Review of a minibinder against the sulfhydryl light chain

The target was the eukaryotic sulfhydryl light chain: MSQMSEDQLSEIQETFNIFDQKGDGKIAASQLGDVLRALGQNPTEHEVKKCGYSSNPDARVSFEVFIPILQTISKNRDQATLEDYIEGLKMFDKDQNGFISSAELRHILTSLGDRMTDDDCDQLFQGQEDAQGNVNYEEFIKMVMNC

The starting binder was: PPRRRGLIDFDELSPEERAAAELFAYFVQAALRREGRRLVRRAERRGVDPREIRRVVRRAPREMDLIAELERLIARA

This is the structural model for those sequences.
Amino acid sequence: MSQMSEDQLSEIQETFNIFDQKGDGKIAASQLGDVLRALGQNPTEHEVKKCGYSSNPDARVSFEVFIPILQTISKNRDQATLEDYIEGLKMFDKDQNGFISSAELRHILTSLGDRMTDDDCDQLFQGQEDAQGNVNYEEFIKMVMNC
Amino acid sequence: PPRRRGLIDFDELSPEERAAAELFAYFVQAALRREGRRLVRRAERRGVDPREIRRVVRRAPREMDLIAELERLIARA
Repeated sequence: MSQMSEDQLSEIQETFNIFDQKGDGKIAASQLGDVLRALGQNPTEHEVKKCGYSSNPDARVSFEVFIPILQTISKNRDQATLEDYIEGLKMFDKDQNGFISSAELRHILTSLGDRMTDDDCDQLFQGQEDAQGNVNYEEFIKMVMNC
Repeated sequence: PPRRRGLIDFDELSPEERAAAELFAYFVQAALRREGRRLVRRAERRGVDPREIRRVVRRAPREMDLIAELERLIARA
């Protein structure tokens, strides 16, 4: 069972309240992604859609309903499915052909998260890019997932 | 001004696009940490001196360096 301290709940409440523009103790469902990101989470659109408000973006979401959503998103970061990662990377596949350049993947990895070095990326991409420097990202994600 | 040709401009990404890129970056980093922990356990099973394992773990500046050094220790055992 997930456990939150009083200090954690207070901080979450303060952040939630910033987005409560109506002052009714709730947020609009369309704001879920923004509130989660303000709390340091990185949900994909798919994860936000799984909360069940896609057809009603104006639905009012209370703090009591929001807490389980936050806990689910936080727990699922390391449990995301293969499809979740592939869907995310499709946004960067301009030709929609299943490939992204290794330069773009390197740019992401060296710029975001715990930031890798260029040398780290050289080792990571060894054997993964084709003659044009492109990476089959579905195969890359499968390889990383089986680590 | 336009960014470098072909590279993502993170300042121009939507929140959704930014989150997807960050999730991918965290995903890769988490996988490398898991591999490092797996290799520590494997080195222990192969009888590598625990002092050598601790030295490598403390000295390696990055996850890929840690993996490479642990693989070398395992190969020698």

All structures and outcomes described here were predicted by computation, and none was measured in an experiment.

Design 1. The binder received Gly6Arg and Glu16Arg. Gly6, in the opening loop, had grazed target Lys94 and Glu104, while Glu16, in helix 1, had rested against target Met91 and the like-charged Glu45. The score was essentially unchanged, so the starting binder remained the current lead. Arg16 kept only the Met91 contact, and any relief of repulsion may have been offset by a salt bridge lost between binder Arg62 and target Asp120.

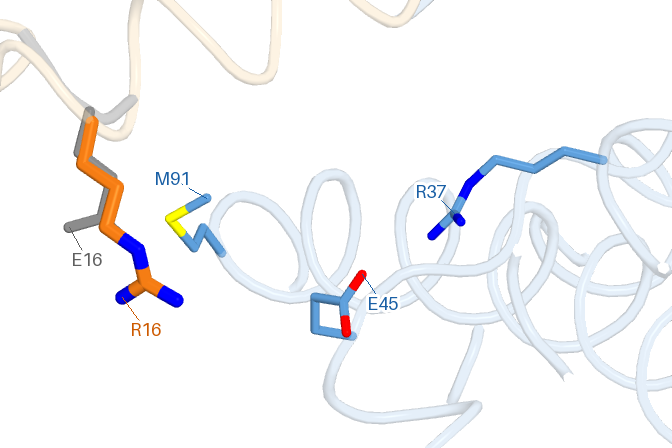
Glu16Arg beside target Arg37, Glu45 and Met91, with the old side chain gray, the new one orange and target residues blue. Each close-up shows one of several predicted models, with close polar atoms joined by dashes; the text goes by what most predictions agree on, which may be fewer bonds.

Design 2. Ala19His changed a helix 1 residue that had brushed target Arg37, Asn42 and Pro43, and Met64Tyr changed a helix 3 residue lying against target Asp120 and Gln123. Predicted binding stayed about level, and neither was kept. Tyr64 additionally reached target Leu124, but His19 found no stable partner and the binder's Arg62 salt bridge again disappeared.

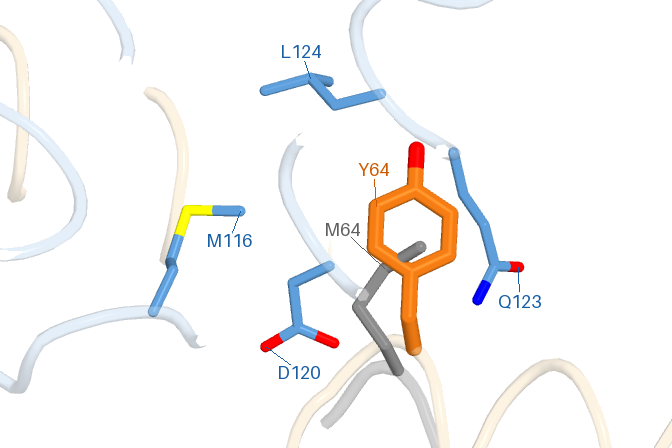
Met64Tyr near target Met116, Asp120, Gln123 and Leu124, with the old binder overlaid on the new pose.

Design 3. Met64Tyr was next paired with Arg62His, replacing the loop arginine that had hydrogen-bonded to target Thr117 and formed the bridge to Asp120. This design roughly tied with the current lead and was set aside. His62 bonded to the backbone of target Arg115 and touched Met116 and Thr117, while Tyr64 made a backbone hydrogen bond with target Asp120, perhaps compensating for the lost charge pair.

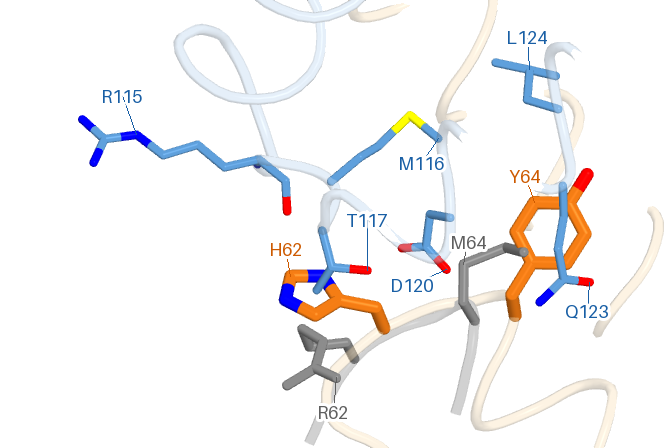
Arg62His and Met64Tyr near target Arg115, Thr117, Asp120 and Gln123, with the old binder overlaid on the new pose.

Design 4. Phe10Ala and Phe27Tyr altered two aromatic residues. Phe10, in the opening loop, had covered target His107, Ile108, Ser111 and Leu112, and Phe27, in helix 1, had met target Tyr85, Ile141, Val144 and Met145. The pair was predicted to bind far worse and was dropped. No reliable pose emerged, so lost packing at position 10 and a poorly accommodated hydroxyl at position 27 both remained possible causes.

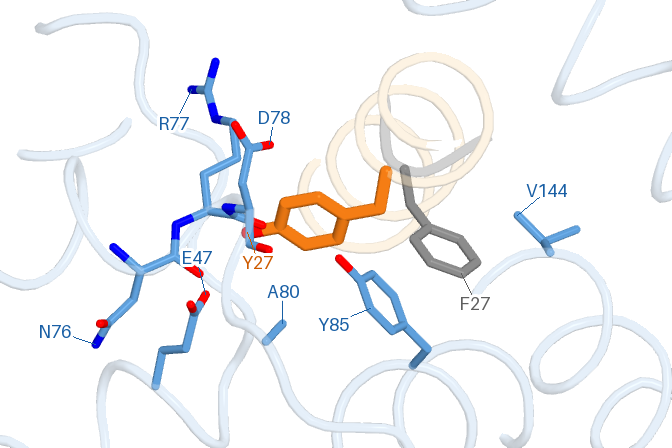
Phe27Tyr superimposed on the earlier pose, with target residues including Asp78, Tyr85 and Val144.

Design 5. Phe10Leu changed the same loop residue, alongside Glu17Met in helix 1, where glutamate had touched target Met91 and Phe92. The score hardly moved, and the current lead stood. Met17 preserved both contacts, whereas Leu10 retained only target His107. The ring at position 10 therefore seemed dispensable when a sizeable hydrophobic side chain replaced it.

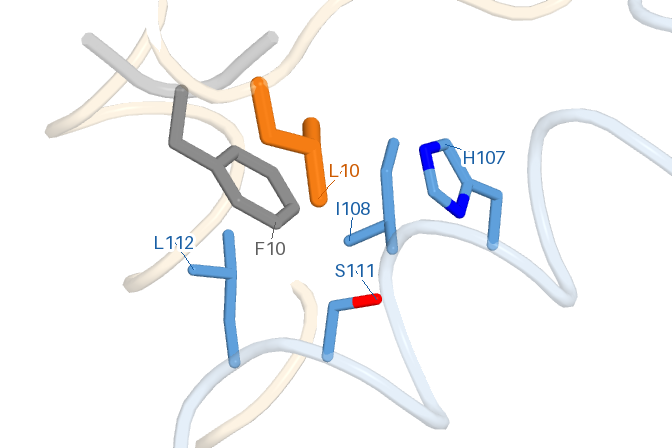
Phe10Leu beside target His107, Ile108, Ser111 and Leu112, with the old binder overlaid on the new pose.

Design 6. Val40Arg in helix 1 and Glu63Pro in helix 3 replaced residues that had no lasting contact with the target. The result was superior by the score and became the current lead. Arg40 hydrogen-bonded to target Thr15, and binder Tyr26, Ala30 and Arg33 gained contacts with target Asp78, Asn42 and Gly40, respectively. Arginine's reach may have extended the interface. Pro63 made no steady contact, but could have stabilized the start of its helix or helped by removing a negative charge.

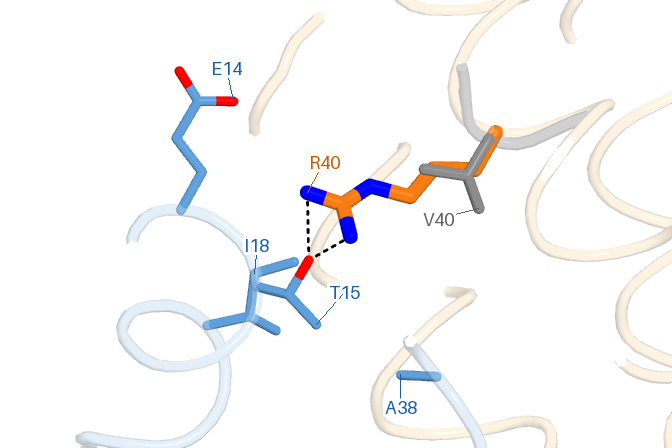
Val40Arg near target Glu14, Thr15, Ile18 and Ala38, with the old binder overlaid on the new pose.

Design 7. Pro1Met changed the binder's unengaged first residue, and Arg62Gly removed the side chain bonded to target Thr117 and Asp120. Binding was predicted to be much the same, and the pair was not adopted. Met1 stayed free and Gly62 only skimmed Asp120, while binder Gln29 gained a hydrogen bond to the backbone of target Leu109. The salt bridge apparently contributed little or was readily compensated.

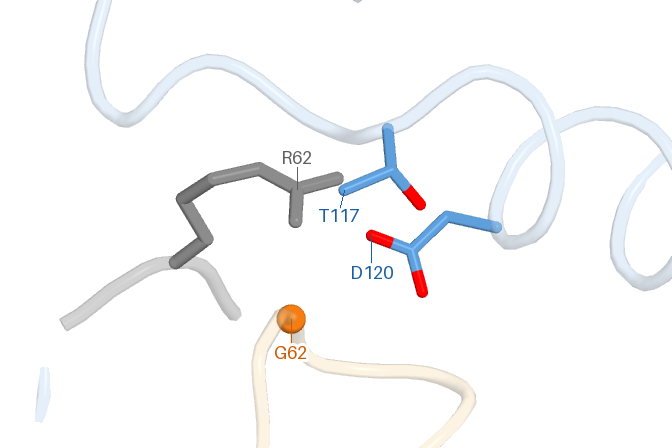
Arg62Gly beside target Thr117 and Asp120.

Design 8. Phe24Ala and Tyr26Met both fell in helix 1. Phe24 had nestled among target Leu89, Leu105, Leu109 and Phe140, and Tyr26 had lain against target Asn42 and Asp78. By the score, this design was far inferior to the current lead. Ala24 reached only Leu89, and Met26 kept only a backbone hydrogen bond with Asn42. An emptied hydrophobic pocket was the likeliest cause, although the substitutions were not tested separately.

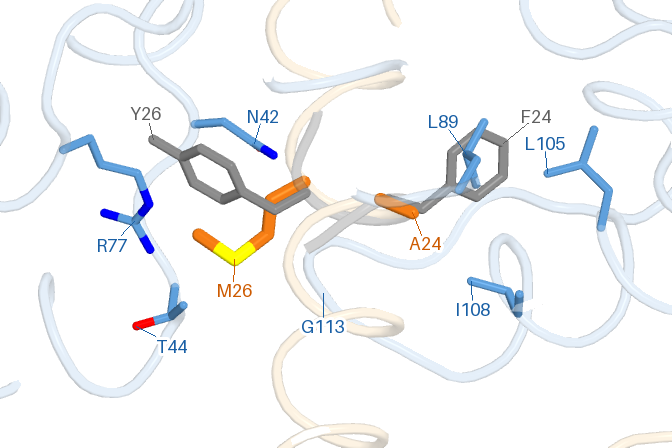
Phe24Ala and Tyr26Met with target residues including Asn42, Leu89, Leu105 and Ile108.

Design 9. Phe10Tyr added a hydroxyl to the loop ring beside target His107, and Ala21Leu enlarged a helix 1 residue facing target Phe92 and Ile108. Predicted binding worsened, so both were discarded. Tyr10 kept the ring's contacts and bonded to the Ile108 backbone, and Leu21 touched target Met91, Phe92 and Leu112. However, binder Ile8 and Leu13 lost packing, suggesting that the added bulk displaced the opening loop.

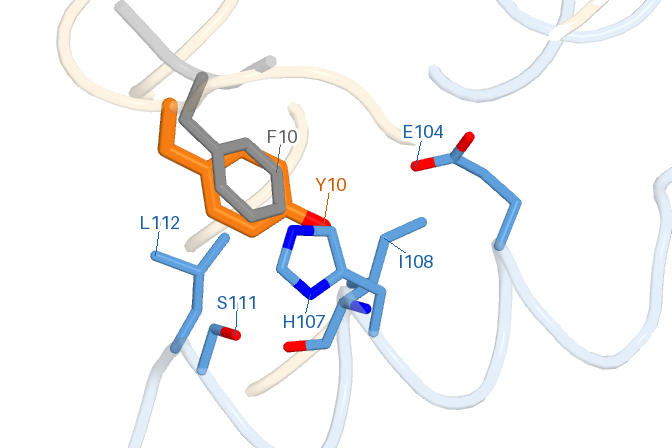
Phe10Tyr among target Glu104, His107, Ile108, Ser111 and Leu112.

Design 10. Helix 1 received Val28Gln and Arg33His. Val28 had touched target Leu109, while Arg33 had lain along target Arg37, Gly40 and Asn42 and formed a salt bridge with Asp114. The design was predicted to bind far worse than the current lead. Gln28 sat among target Leu109, Leu124 and Val144, and His33 lost both the bridge and a hydrogen bond to Asn42. Burying a polar amide among hydrophobic residues, losing those bonds, or both could have been responsible.

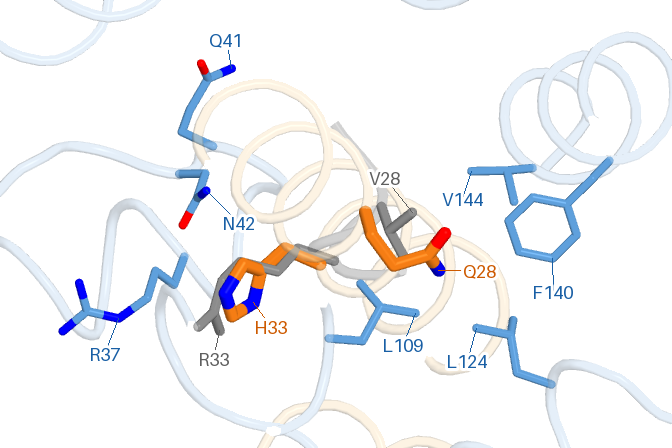
Val28Gln and Arg33His with target residues including Arg37, Asn42, Leu109, Leu124 and Val144.

Design 11. Phe10Leu returned at the patch around target His107, now with Glu71Trp at a helix 3 position away from the interface. The score showed no real difference, leaving the current lead in place. Leu10 again held only His107 and Trp71 found no partner, supporting the inference that leucine was tolerated at position 10.

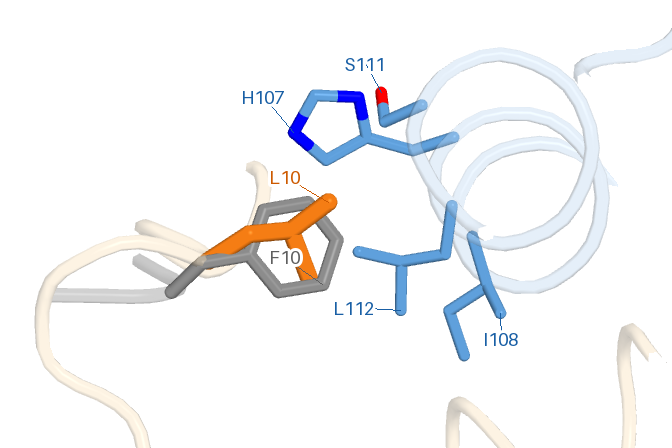
Phe10Leu beside target His107, Ile108, Ser111 and Leu112.

Design 12. Arg62Gly again removed the partner of target Thr117 and Asp120, this time with Ala68Val at a helix 3 position that had made no steady contact. The combination was predicted to bind better and became the current lead. Val68 met target Gln123, and Gly62 scarcely reached Asp120. Binder Phe24 gained target Ile108, and binder Gln29 engaged target Met116 and the Leu109 backbone. Since design 7 had contained Arg62Gly without benefit, the added valine packing was the more plausible contributor.

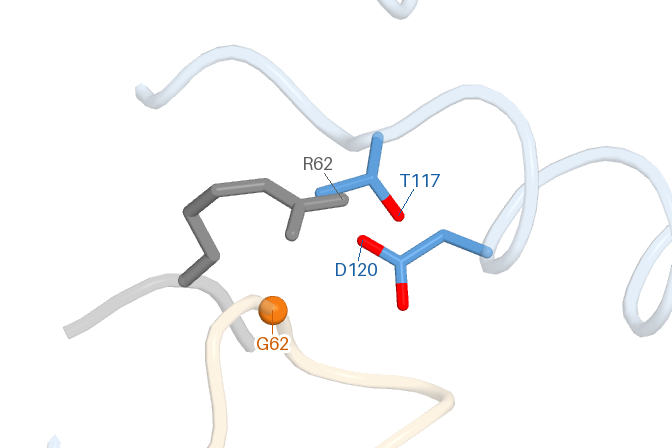
Arg62Gly with target Thr117 and Asp120.

Design 13. Glu16Tyr replaced a residue touching target Met91, and Phe24Asn replaced the ring enclosed by target Leu89, Leu105, Ile108, Leu109 and Phe140. This design proved far inferior by the score and was rejected. It could not be placed on the target with confidence, so its contacts were unknown. Together with design 8, it suggested that the pocket needed a large nonpolar occupant.

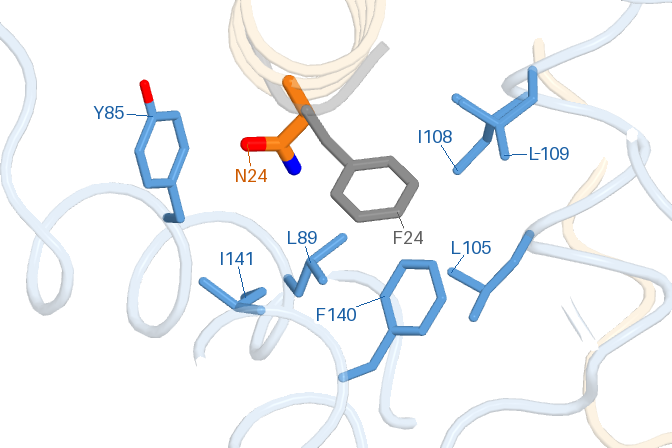
Phe24Asn superimposed on the earlier pose, with target residues including Leu89, Leu105, Leu109 and Phe140.

Design 14. Glu17Lys reversed a charge beside target Met91 and Phe92. Arg33Asn shortened the side chain that had run past target Arg37, Gly40 and Gln41 and paired with Asp114. The prediction was for worse binding, and neither was retained. Lys17 lost Phe92, while Asn33 exchanged the salt bridge for hydrogen bonds to target Asn42 and the Gln41 backbone. The missing bridge echoed design 10, though the opening loop's lost contacts with target Glu104 may also have mattered.

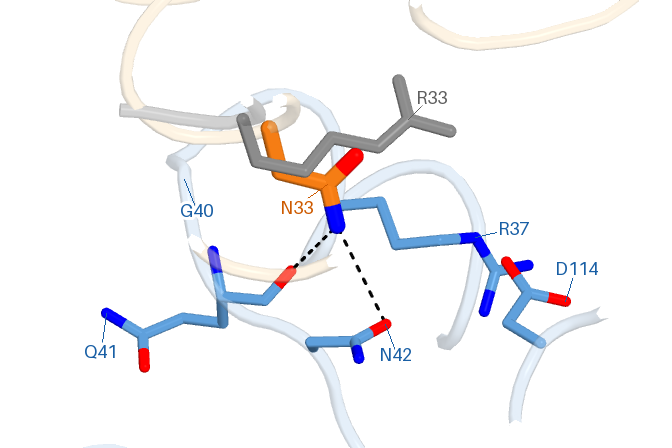
Arg33Asn among target Arg37, Gly40, Gln41, Asn42 and Asp114.

Design 15. Ile8Ala trimmed a loop residue that had packed against target Phe92, Glu104 and Ile108 and made backbone hydrogen bonds with Glu104 and His107. Arg34Tyr removed a helix 1 charge near target Arg77. The design was inferior to the current lead by the score. Tyr34 gained target Leu39 and Gly40, but Ala8 merely brushed His107, so the loss of a loop anchor probably outweighed any gain.

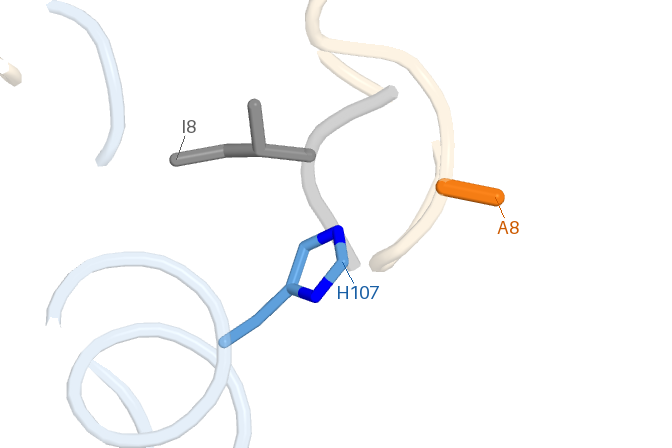
Ile8Ala beside target His107, with the old binder overlaid on the new pose.

Design 16. Pro1Met, at the free terminus, accompanied Phe27Gly, which removed the ring lying against target Tyr85, Ile141, Val144 and Met145. The design came out superior by the score, and both substitutions were kept. Met1 stayed unengaged and Gly27 made only glancing contacts, but binder Leu23 gained target Asp84, and binder Ala31 gained target Val144 and Met145. Removing the ring may have let helix 1 settle closer, although Phe27Gly was never tested alone.

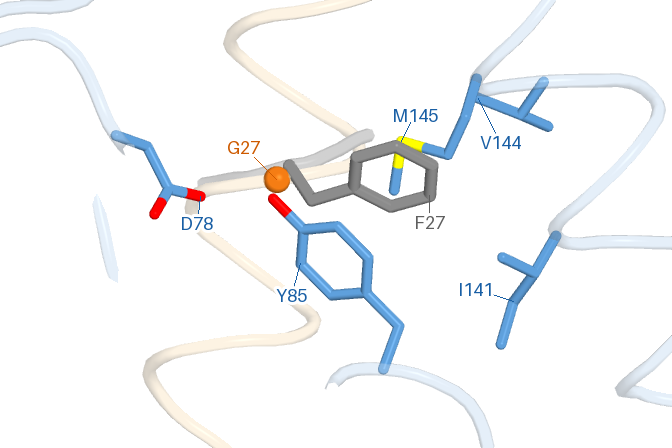
Phe27Gly among target Asp78, Tyr85, Ile141, Val144 and Met145.

Design 16 was the best overall, with a confidently modelled interface and far better predicted binding than the start. It carried Pro1Met, Phe27Gly, Val40Arg, Arg62Gly, Glu63Pro and Ala68Val, giving this sequence: MPRRRGLIDFDELSPEERAAAELFAYGVQAALRREGRRLRRRAERRGVDPREIRRVVRRAPGPMDLIVELERLIARA

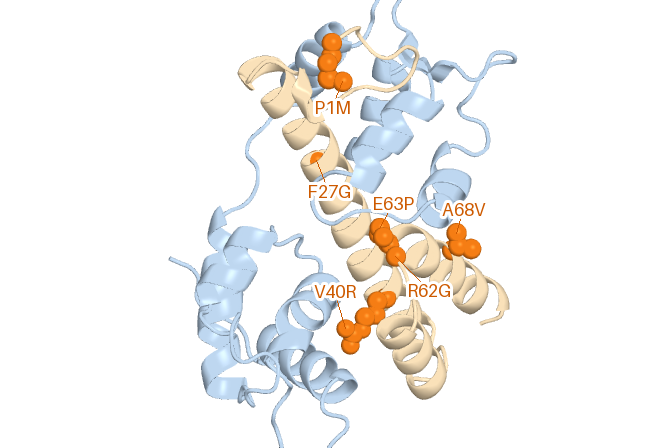
The final complex, with the target pale blue, the binder pale orange and side chains that differ from the start as orange spheres.

The predictions, all drawn from paired substitutions, favored a hydrophobic core on helix 1, with Phe24 in the pocket around target Leu89, Leu109 and Phe140 and a nonpolar Val28 nearby. In the opening loop, they favored Ile8 against target Phe92 and Ile108, with phenylalanine or leucine at position 10. Among polar contacts, binder Arg33 pairing with target Asp114 appeared worth keeping, whereas binder Arg62 was expendable. Gains came with Arg40 reaching target Thr15 alongside binder Pro63, with Val68 against target Gln123, and with glycine at binder position 27. The predictions disfavored designs that put small or polar residues at binder position 24, alanine at 8 or 10, a polar amide at 28, extra bulk at 21 or 27, or a shorter, neutral side chain at 33.